# A nanobody against a helical face of a STAS domain

The starting design was a nanobody (VHH) whose CDR3 loop lay across a largely helical surface of its target, a STAS domain-containing protein.

Starting nanobody: QVQLVETGGGLVQTGGSLRLSCKASGRTSNIAAMGWFRQAPGKERDFVAKIRWSGGSTTYADSVKGRFTISRDNASNMVYLLMNNLKPEDTAVYYCAANALRIDIEDDPEWYLYWGQGTQVTVSS

Target: MEIRTLFDEVPYEFALEGRLDTNTAPQLEDFVGDLYAQAVSDIVVDMKKCDFVSSAGLRVIVAMQKRASSSNGSLVFRHVQDEVMDVFQMTGFDKILTFV

Structure prediction before any mutation:
């Protein structure tokens, strides 16, 4: 999975490209951990090229949402593919995440 | 969103009982399950019990099975934890937690988005 920075100011925007699964979820966790260490609080995640999210990936997304809520920041998802949106809807993530 | 407020903590003797209460308010229609976690000094937050909002199925940590009972009152959006036969190792801050997810969440606190402020339970000998 590739994580590609699209905009590195406010909000911080990055793209997820490929699969967010058990093997790649740690990569995303480490990446956003570094952003949080730099006091980044407003994040946009572009998912145009992300075609799969597993439970391990959802776990990282929950942690990101918790951090946004506790830090009075923002977390927004863009260009979520239909199959990934179906996963969000089936799991209830559509009710807790913000999409544009 | 959802606000959770715990009450009922306090000091109790070994073998005693306490009942904790948690009132949910706000967008409570999104709640799928509520539960209790506890944190002893220097330890991680541990699962205690949960109850699903629909159907009322319950799950307990092994360390509290047979001693603790989780229950709910749908009309008042209340969840209760009845703690019987308390032991010194039950001493902790107890947190009410809720989630909106429709998946069967394991006992991991990282899956829970909504938390109360915590209430102290102290069990003396």
């Amino acid at each position: 999975m590739e994580i590609r920075t699209l905009f590195d100011e406010v909000p911080y925007e990055f793209a997820l490209e490929g699969r967010l699964d058990t093997n790649t979820a740690p990569q995303l966790e480490d990446f956003v951990g570094d952003l949080y260490a730099q006091a980044v609080s407003d994040i946009v995640v572009d998912m145009k090229k992300c075609d799969f999210v597993s439970s391990a990936g959802l776990r990282v997304i929950v942690a990101m949402q918790k951090r946004a809520s506790s830090s009075n920041g923002s977390l927004v998802f863009r260009h979520v593919q239909d199959e990934v949106m179906d996963v969000f809807q089936m799991t209830g993530f559509d009710k807790i995440l913000t999409f544009v | 969103q959802v606000q959770l407020v715990e009450t009922g903590g306090g000091l109790v003797q070994t073998g005693g009982s306490l009942r904790l209460s948690c009132k949910a308010s706000g967008r409570t229609s999104n709640i799928a399950a509520m539960g209790w976690f506890r944190q002893a000094p220097g330890k991680e937050r541990d699962f205690v019990a949960k109850i699903r909002w629909s159907g009322g199925s319950t799950t307990y940590a092994d360390s509290v099975k047979g001693r603790f009972t989780i229950s709910r009152d749908n009309a008042s959006n209340m969840v209760y934890l009845l703690m019987n036969n308390l032991k010194p190792e039950d001493t902790a801050v107890y947190y009410c937690a809720a989630n909106a997810l429709r998946i069967d969440i394991e006992d991991d606190p990282e899956w829970y988005l909504y938390w109360g402020q915590g209430t102290q339970v102290t069990v003396s000998s």

All structures and effects on binding described here were computed, not measured. Numbering runs sequentially along each chain and follows no antibody scheme.

The nanobody's W111 rested against target L58, R59, V62 and F93. Its L101 touched target F93, and its L113 met target K66 and I96. Binder R102 and I103 lay against target T91, with R102 making a backbone-to-backbone hydrogen bond. Binder D108 and E110 formed salt bridges with target R59 and K66, respectively, and that lysine also hydrogen-bonded to the backbones of binder P109 and Y112.

Each design below made replacements in the current lead, the best nanobody up to that point.

## The hydrophobic patch around target F93 and I96

W111I/L113E was predicted to weaken binding. The variant could not be placed reliably on the target, so its contacts were unknown. Isoleucine offers less surface than the tryptophan that had spanned the patch, and glutamate introduced a charge where leucine had met target I96. Either could have been responsible.

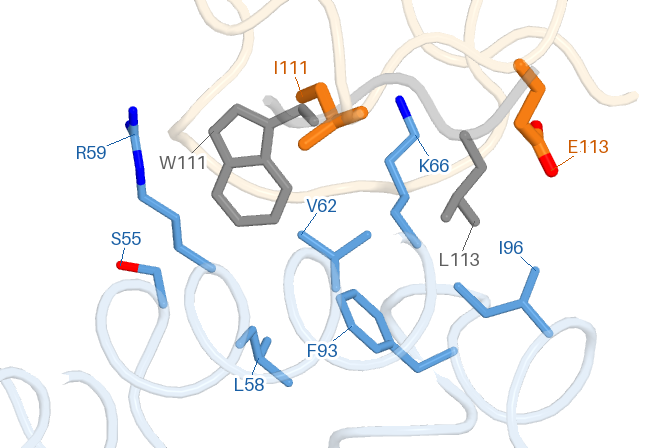
W111I/L113E near target L58, R59, V62, F93 and I96, with old side chains in gray, new ones in orange and target residues in blue. Only one of the repeated predictions is pictured each time, with dashes for its possible hydrogen bonds; some don't hold up in repeat predictions, and the text doesn't count them.

D108Y/L113F was also predicted to weaken binding, again without a dependable bound structure. Tyrosine lacks the charge that had paired binder D108 with target R59, and phenylalanine may have fitted less well than leucine against target K66 and I96.

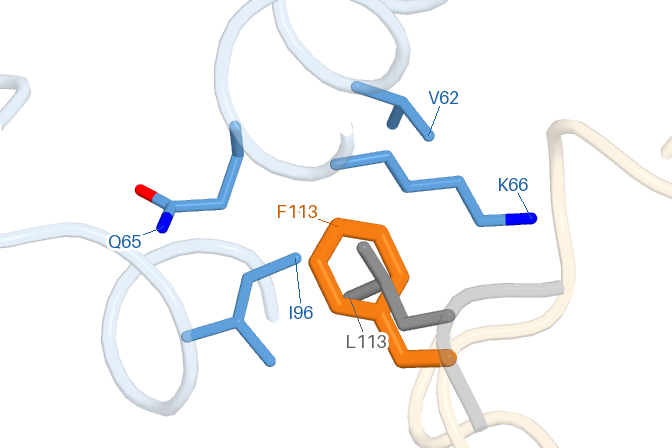
L113F beside target V62, Q65, K66 and I96.

L101H left predicted binding about the same. Histidine kept the contact with target F93 and reached I96. Binder A100 also settled against target I96, and binder I103 against target L58 and F93. The cost of burying a more polar side chain may have offset this extra packing, and the starting design remained the current lead.

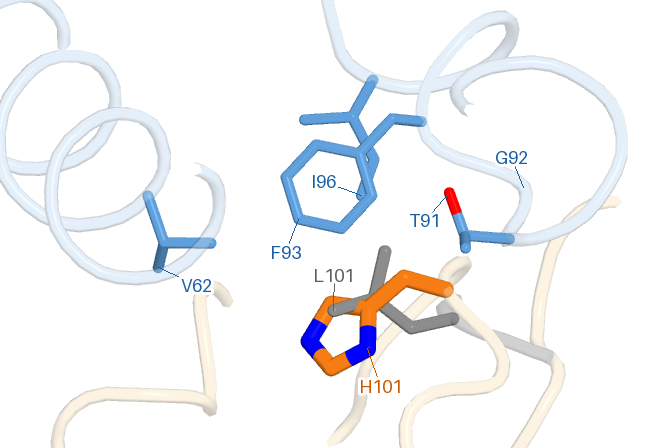
L101H among target V62, T91, G92, F93 and I96.

N99T/A100F was predicted to strengthen binding greatly and became the current lead. Alanine had only grazed target G92 and I96, whereas phenylalanine packed against I96. Binder position 99 had no lasting target contact before or after. Elsewhere, the backbone of binder E110 gained a hydrogen bond to target K66, while binder L113 lost its packing on that lysine. Better coverage of a hydrophobic side chain was a plausible explanation, although neither replacement was tested alone.

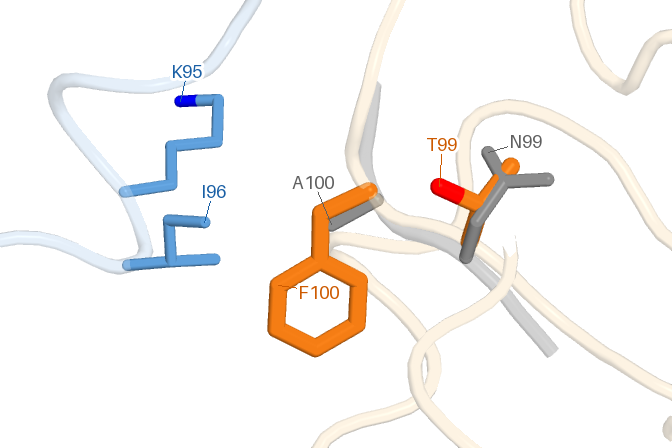
N99T/A100F with target K95 and I96.

With L101D/P109D, binding was predicted to weaken sharply, and no trustworthy placement emerged. In the current lead, L101 nestled among target V62, G92, F93 and I96, while binder P109 only brushed target K66. Burying aspartate in that nonpolar site was probably costly, though removing proline could also have loosened the loop.

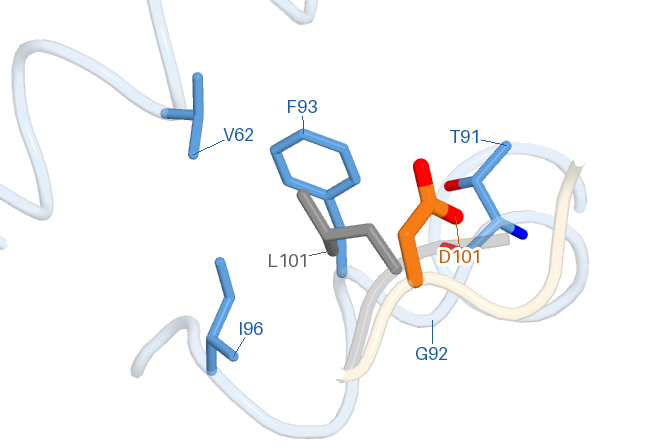
L101D, laid onto the earlier design's pose, near target V62, T91, G92, F93 and I96.

L101F/E110D was likewise predicted to weaken binding greatly, leaving the bound arrangement uncertain. Phenylalanine preserved hydrophobicity, but its rigid ring may have crowded the site that leucine occupied. Aspartate shortened a side chain that had leaned on target R59. This design alone could not separate the two effects.

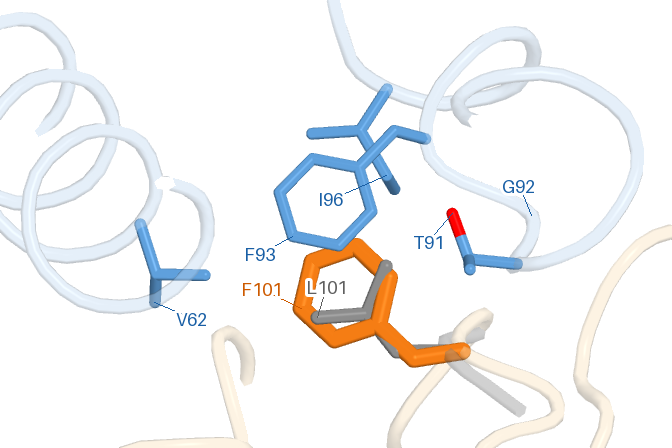
L101F with target V62, T91, G92, F93 and I96.

For W111D/L113H, the prediction was much weaker binding, with no reliable complex to inspect. Binder W111 had covered target L58, R59, V62 and F93, and binder L113 had touched target I96. A small acid and a polar ring were presumably poor substitutes on this mostly nonpolar surface.

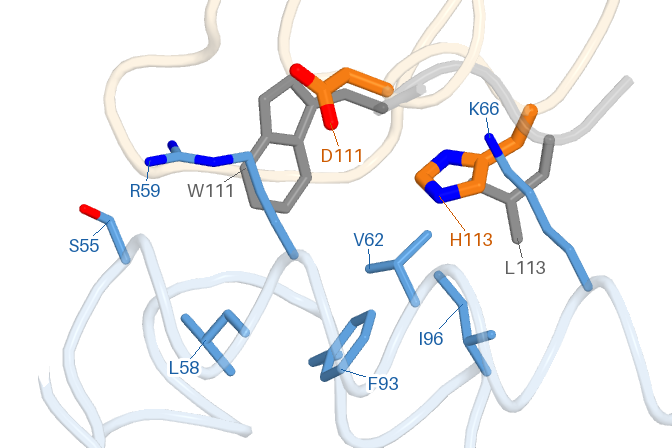
W111D/L113H near target L58, R59, V62, K66, F93 and I96.

## The rim at target T91, K95 and K66

N30D/R102I was predicted to strengthen binding, and both replacements were carried forward. In CDR1, D30 lay against target K95 as asparagine had, while binder R27 gained a hydrogen bond to the backbone of that lysine. Binder I102 preserved the packing and backbone hydrogen bond with target T91. Both replacements made the nanobody less positive, which may have suited target K95, a charge that binder R102 had approached in the starting design.

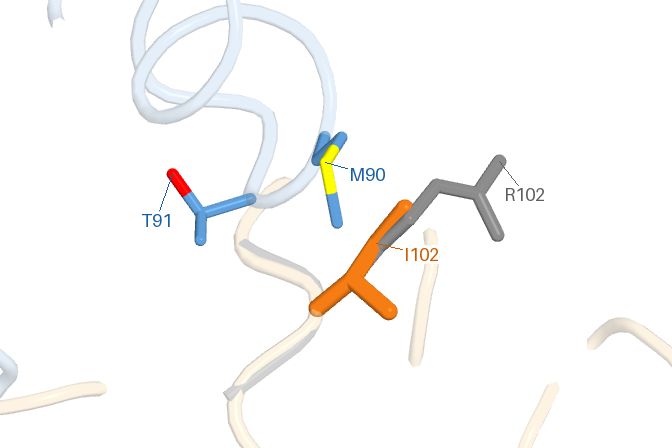
R102I next to target M90 and T91.

P109E made no appreciable difference to predicted binding and was not kept. Like proline, glutamate scarcely reached target K66. An opposite charge nearby was not enough to produce a salt bridge.

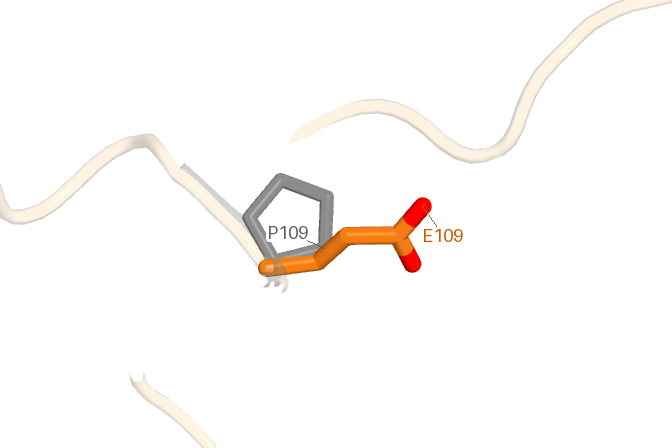
P109E, with no target residue close enough to be drawn.

D30W/Y112F was predicted to weaken binding. Tryptophan still touched target K95, and phenylalanine retained the backbone hydrogen bond to target K66, which needed no tyrosine hydroxyl. However, binder R27 lost its bond to the target K95 backbone. That loss, or the removal of a negative charge beside the lysine, may have mattered.

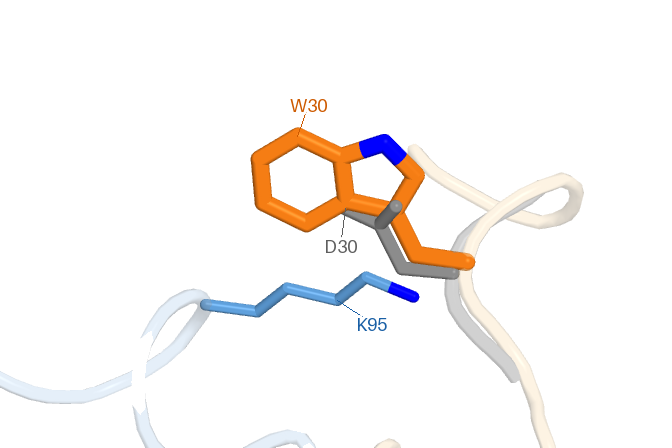
D30W beside target K95.

I103V/E110P was predicted to weaken binding severely. The shorter valine no longer held steady contact with target T91. Proline kept the backbone hydrogen bond to target K66 but gave up glutamate's packing against target R59 and A63. Because proline restricts backbone geometry, it may also have strained the loop just before binder W111.

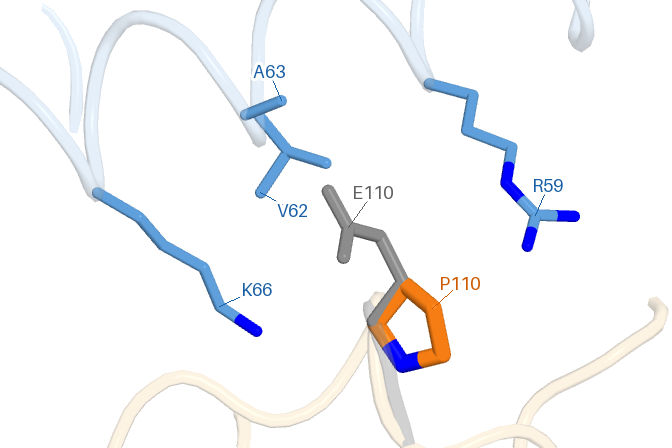
E110P near target R59, V62, A63 and K66.

Binding was predicted to weaken with R27E/E106D. Glutamate lost the hydrogen bond that arginine had made to the backbone of target K95, consistent with a carboxylate being unable to donate one. Binder position 106 made no persistent target contact in either form, so R27E was the likelier cause, though it was not isolated.

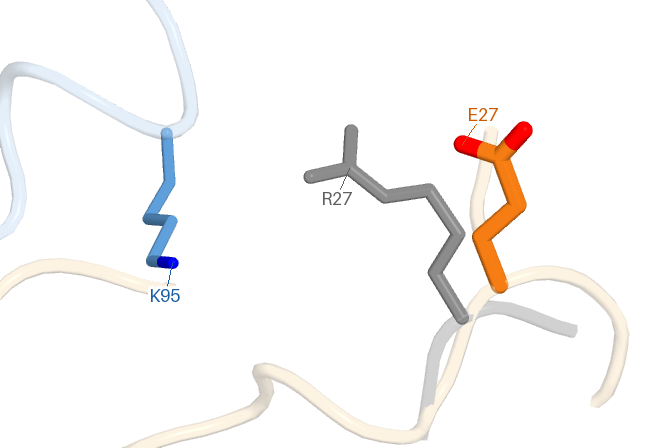
R27E with target K95.

## CDR3 from target S55 and R59 across to T91 and I96

E110D alone left predicted binding essentially unchanged and was not adopted. Aspartate exchanged packing against target R59 and A63 for a salt bridge with R59, keeping the backbone bond to target K66. This tolerance suggested that L101F had been the main problem in L101F/E110D, although that design came from an earlier lead.

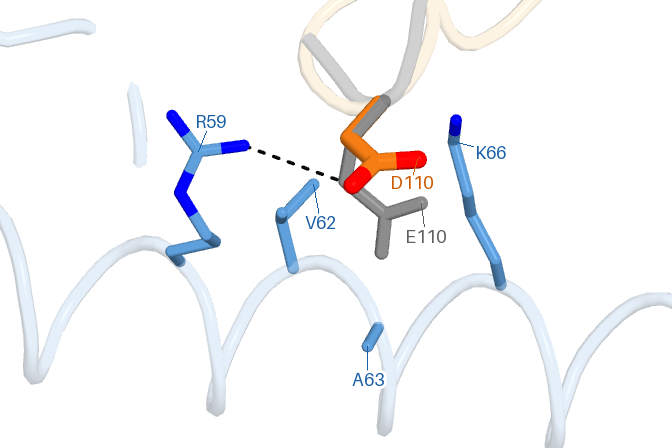
E110D beside target R59, V62, A63 and K66.

I105D was predicted to strengthen binding, making this design the current lead. Neither side chain held a steady contact with the target, so direct contacts did not explain the gain. Aspartate may have favored a suitable loop shape or added longer-range attraction to the target's basic residues.

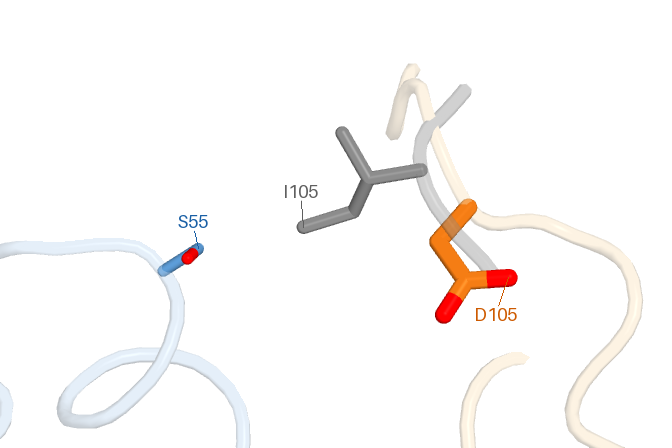
I105D near target S55.

F100K/L113W was predicted to weaken binding by a wide margin. Tryptophan reached target V62, Q65 and K66 as well as leucine's partner, I96. Lysine still touched target I96 but lost phenylalanine's packing on target K95, and binder R27 lost its hydrogen bond too. A positive charge near target K95, or excess bulk at binder position 113, may have outweighed the broader contact.

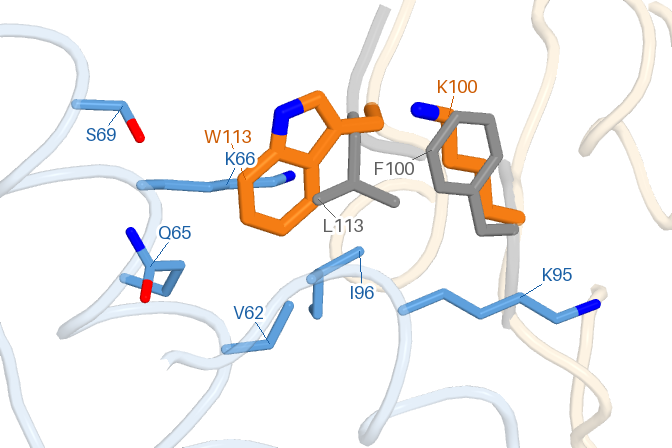
F100K/L113W with target V62, Q65, K66, S69, K95 and I96.

With E106L/E110D, binding was predicted to strengthen, and the design became the current lead. Binder E110 had packed against target R59 and formed a salt bridge with target K66. Aspartate bridged to R59 instead and retained the backbone bond to K66. Binder L106, like the glutamate before it, had no stable target contact. The earlier neutral result for E110D hinted at an indirect contribution from E106L, but I105D had since changed the background.

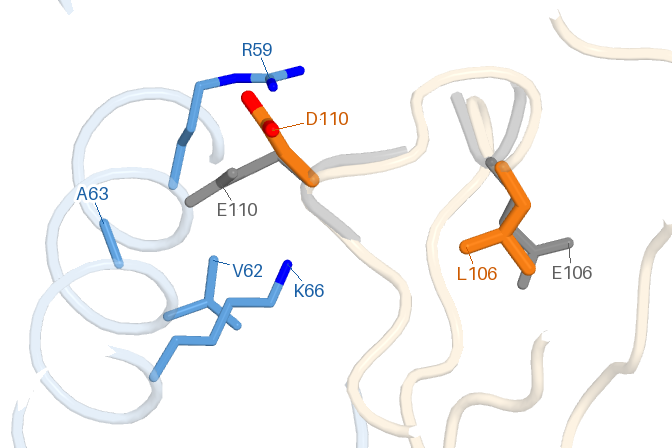
E106L/E110D with target R59, V62, A63 and K66.

D30E/I102V was predicted neither to strengthen nor to weaken binding noticeably, so the current lead stayed. Glutamate still rested on target K95, and valine kept both the packing and the backbone bond with target T91. These conservative replacements apparently preserved what each site needed.

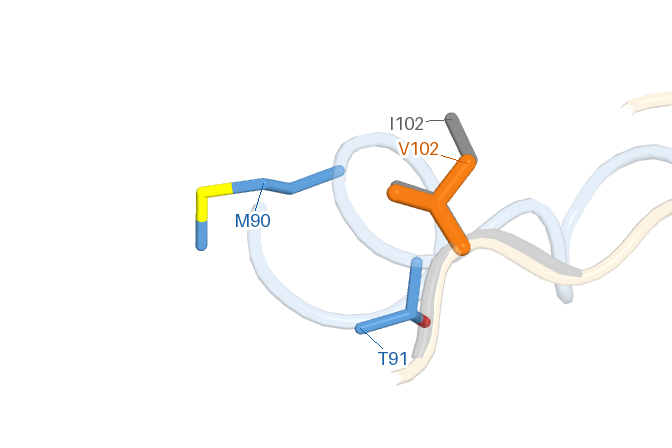
I102V next to target M90 and T91.

Predicted binding also held level with I103V/D110G, which was not carried forward. Valine only skimmed target T91. Glycine lost the salt bridge to target R59 but kept the backbone bond to target K66, while binder L101 gained contact with target V62. Since valine was tolerated here, proline became the likelier culprit in I103V/E110P, allowing for the different lead.

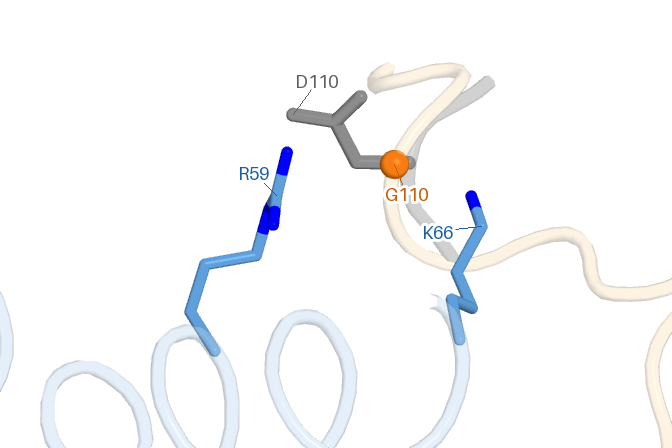
D110G near target R59 and K66.

## The whole interface

The best design overall came from the E106L/E110D step and carried N30D/N99T/A100F/R102I/I105D/E106L/E110D. It was predicted to bind far more strongly than the starting nanobody, and its interface was modelled with confidence.

Its sequence: QVQLVETGGGLVQTGGSLRLSCKASGRTSDIAAMGWFRQAPGKERDFVAKIRWSGGSTTYADSVKGRFTISRDNASNMVYLLMNNLKPEDTAVYYCAATFLIIDDLDDPDWYLYWGQGTQVTVSS

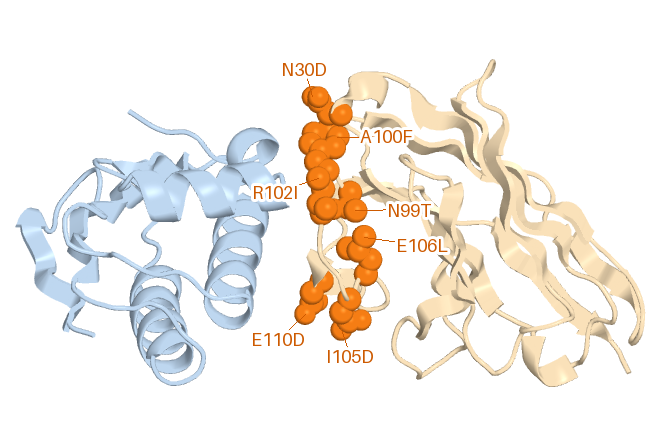
The whole final complex, with the target in pale blue, the binder in pale orange and side chains that differ from the start as orange spheres.

The predictions favored a hydrophobic center: binder W111 over target L58, R59, V62 and F93, binder L101 against target G92, F93 and I96, and binder F100 and L113 around target I96. Designs that put charges at these binder positions fared worse, as did those with large aromatic rings at 101 or 113, although each carried another replacement too.

At the rim, they favored a hydrogen-bond donor at binder position 27 and an acid at 30, both facing target K95, with binder D108 paired to target R59. Binder positions 102, 110 and 112 hydrogen-bonded through their backbones. Isoleucine or valine served at 102, and an acid or even glycine at 110, where proline appeared best avoided. Away from direct contact, the predictions favored binder D105 and, less certainly, L106, so loop residues deserved attention even when they did not touch the target.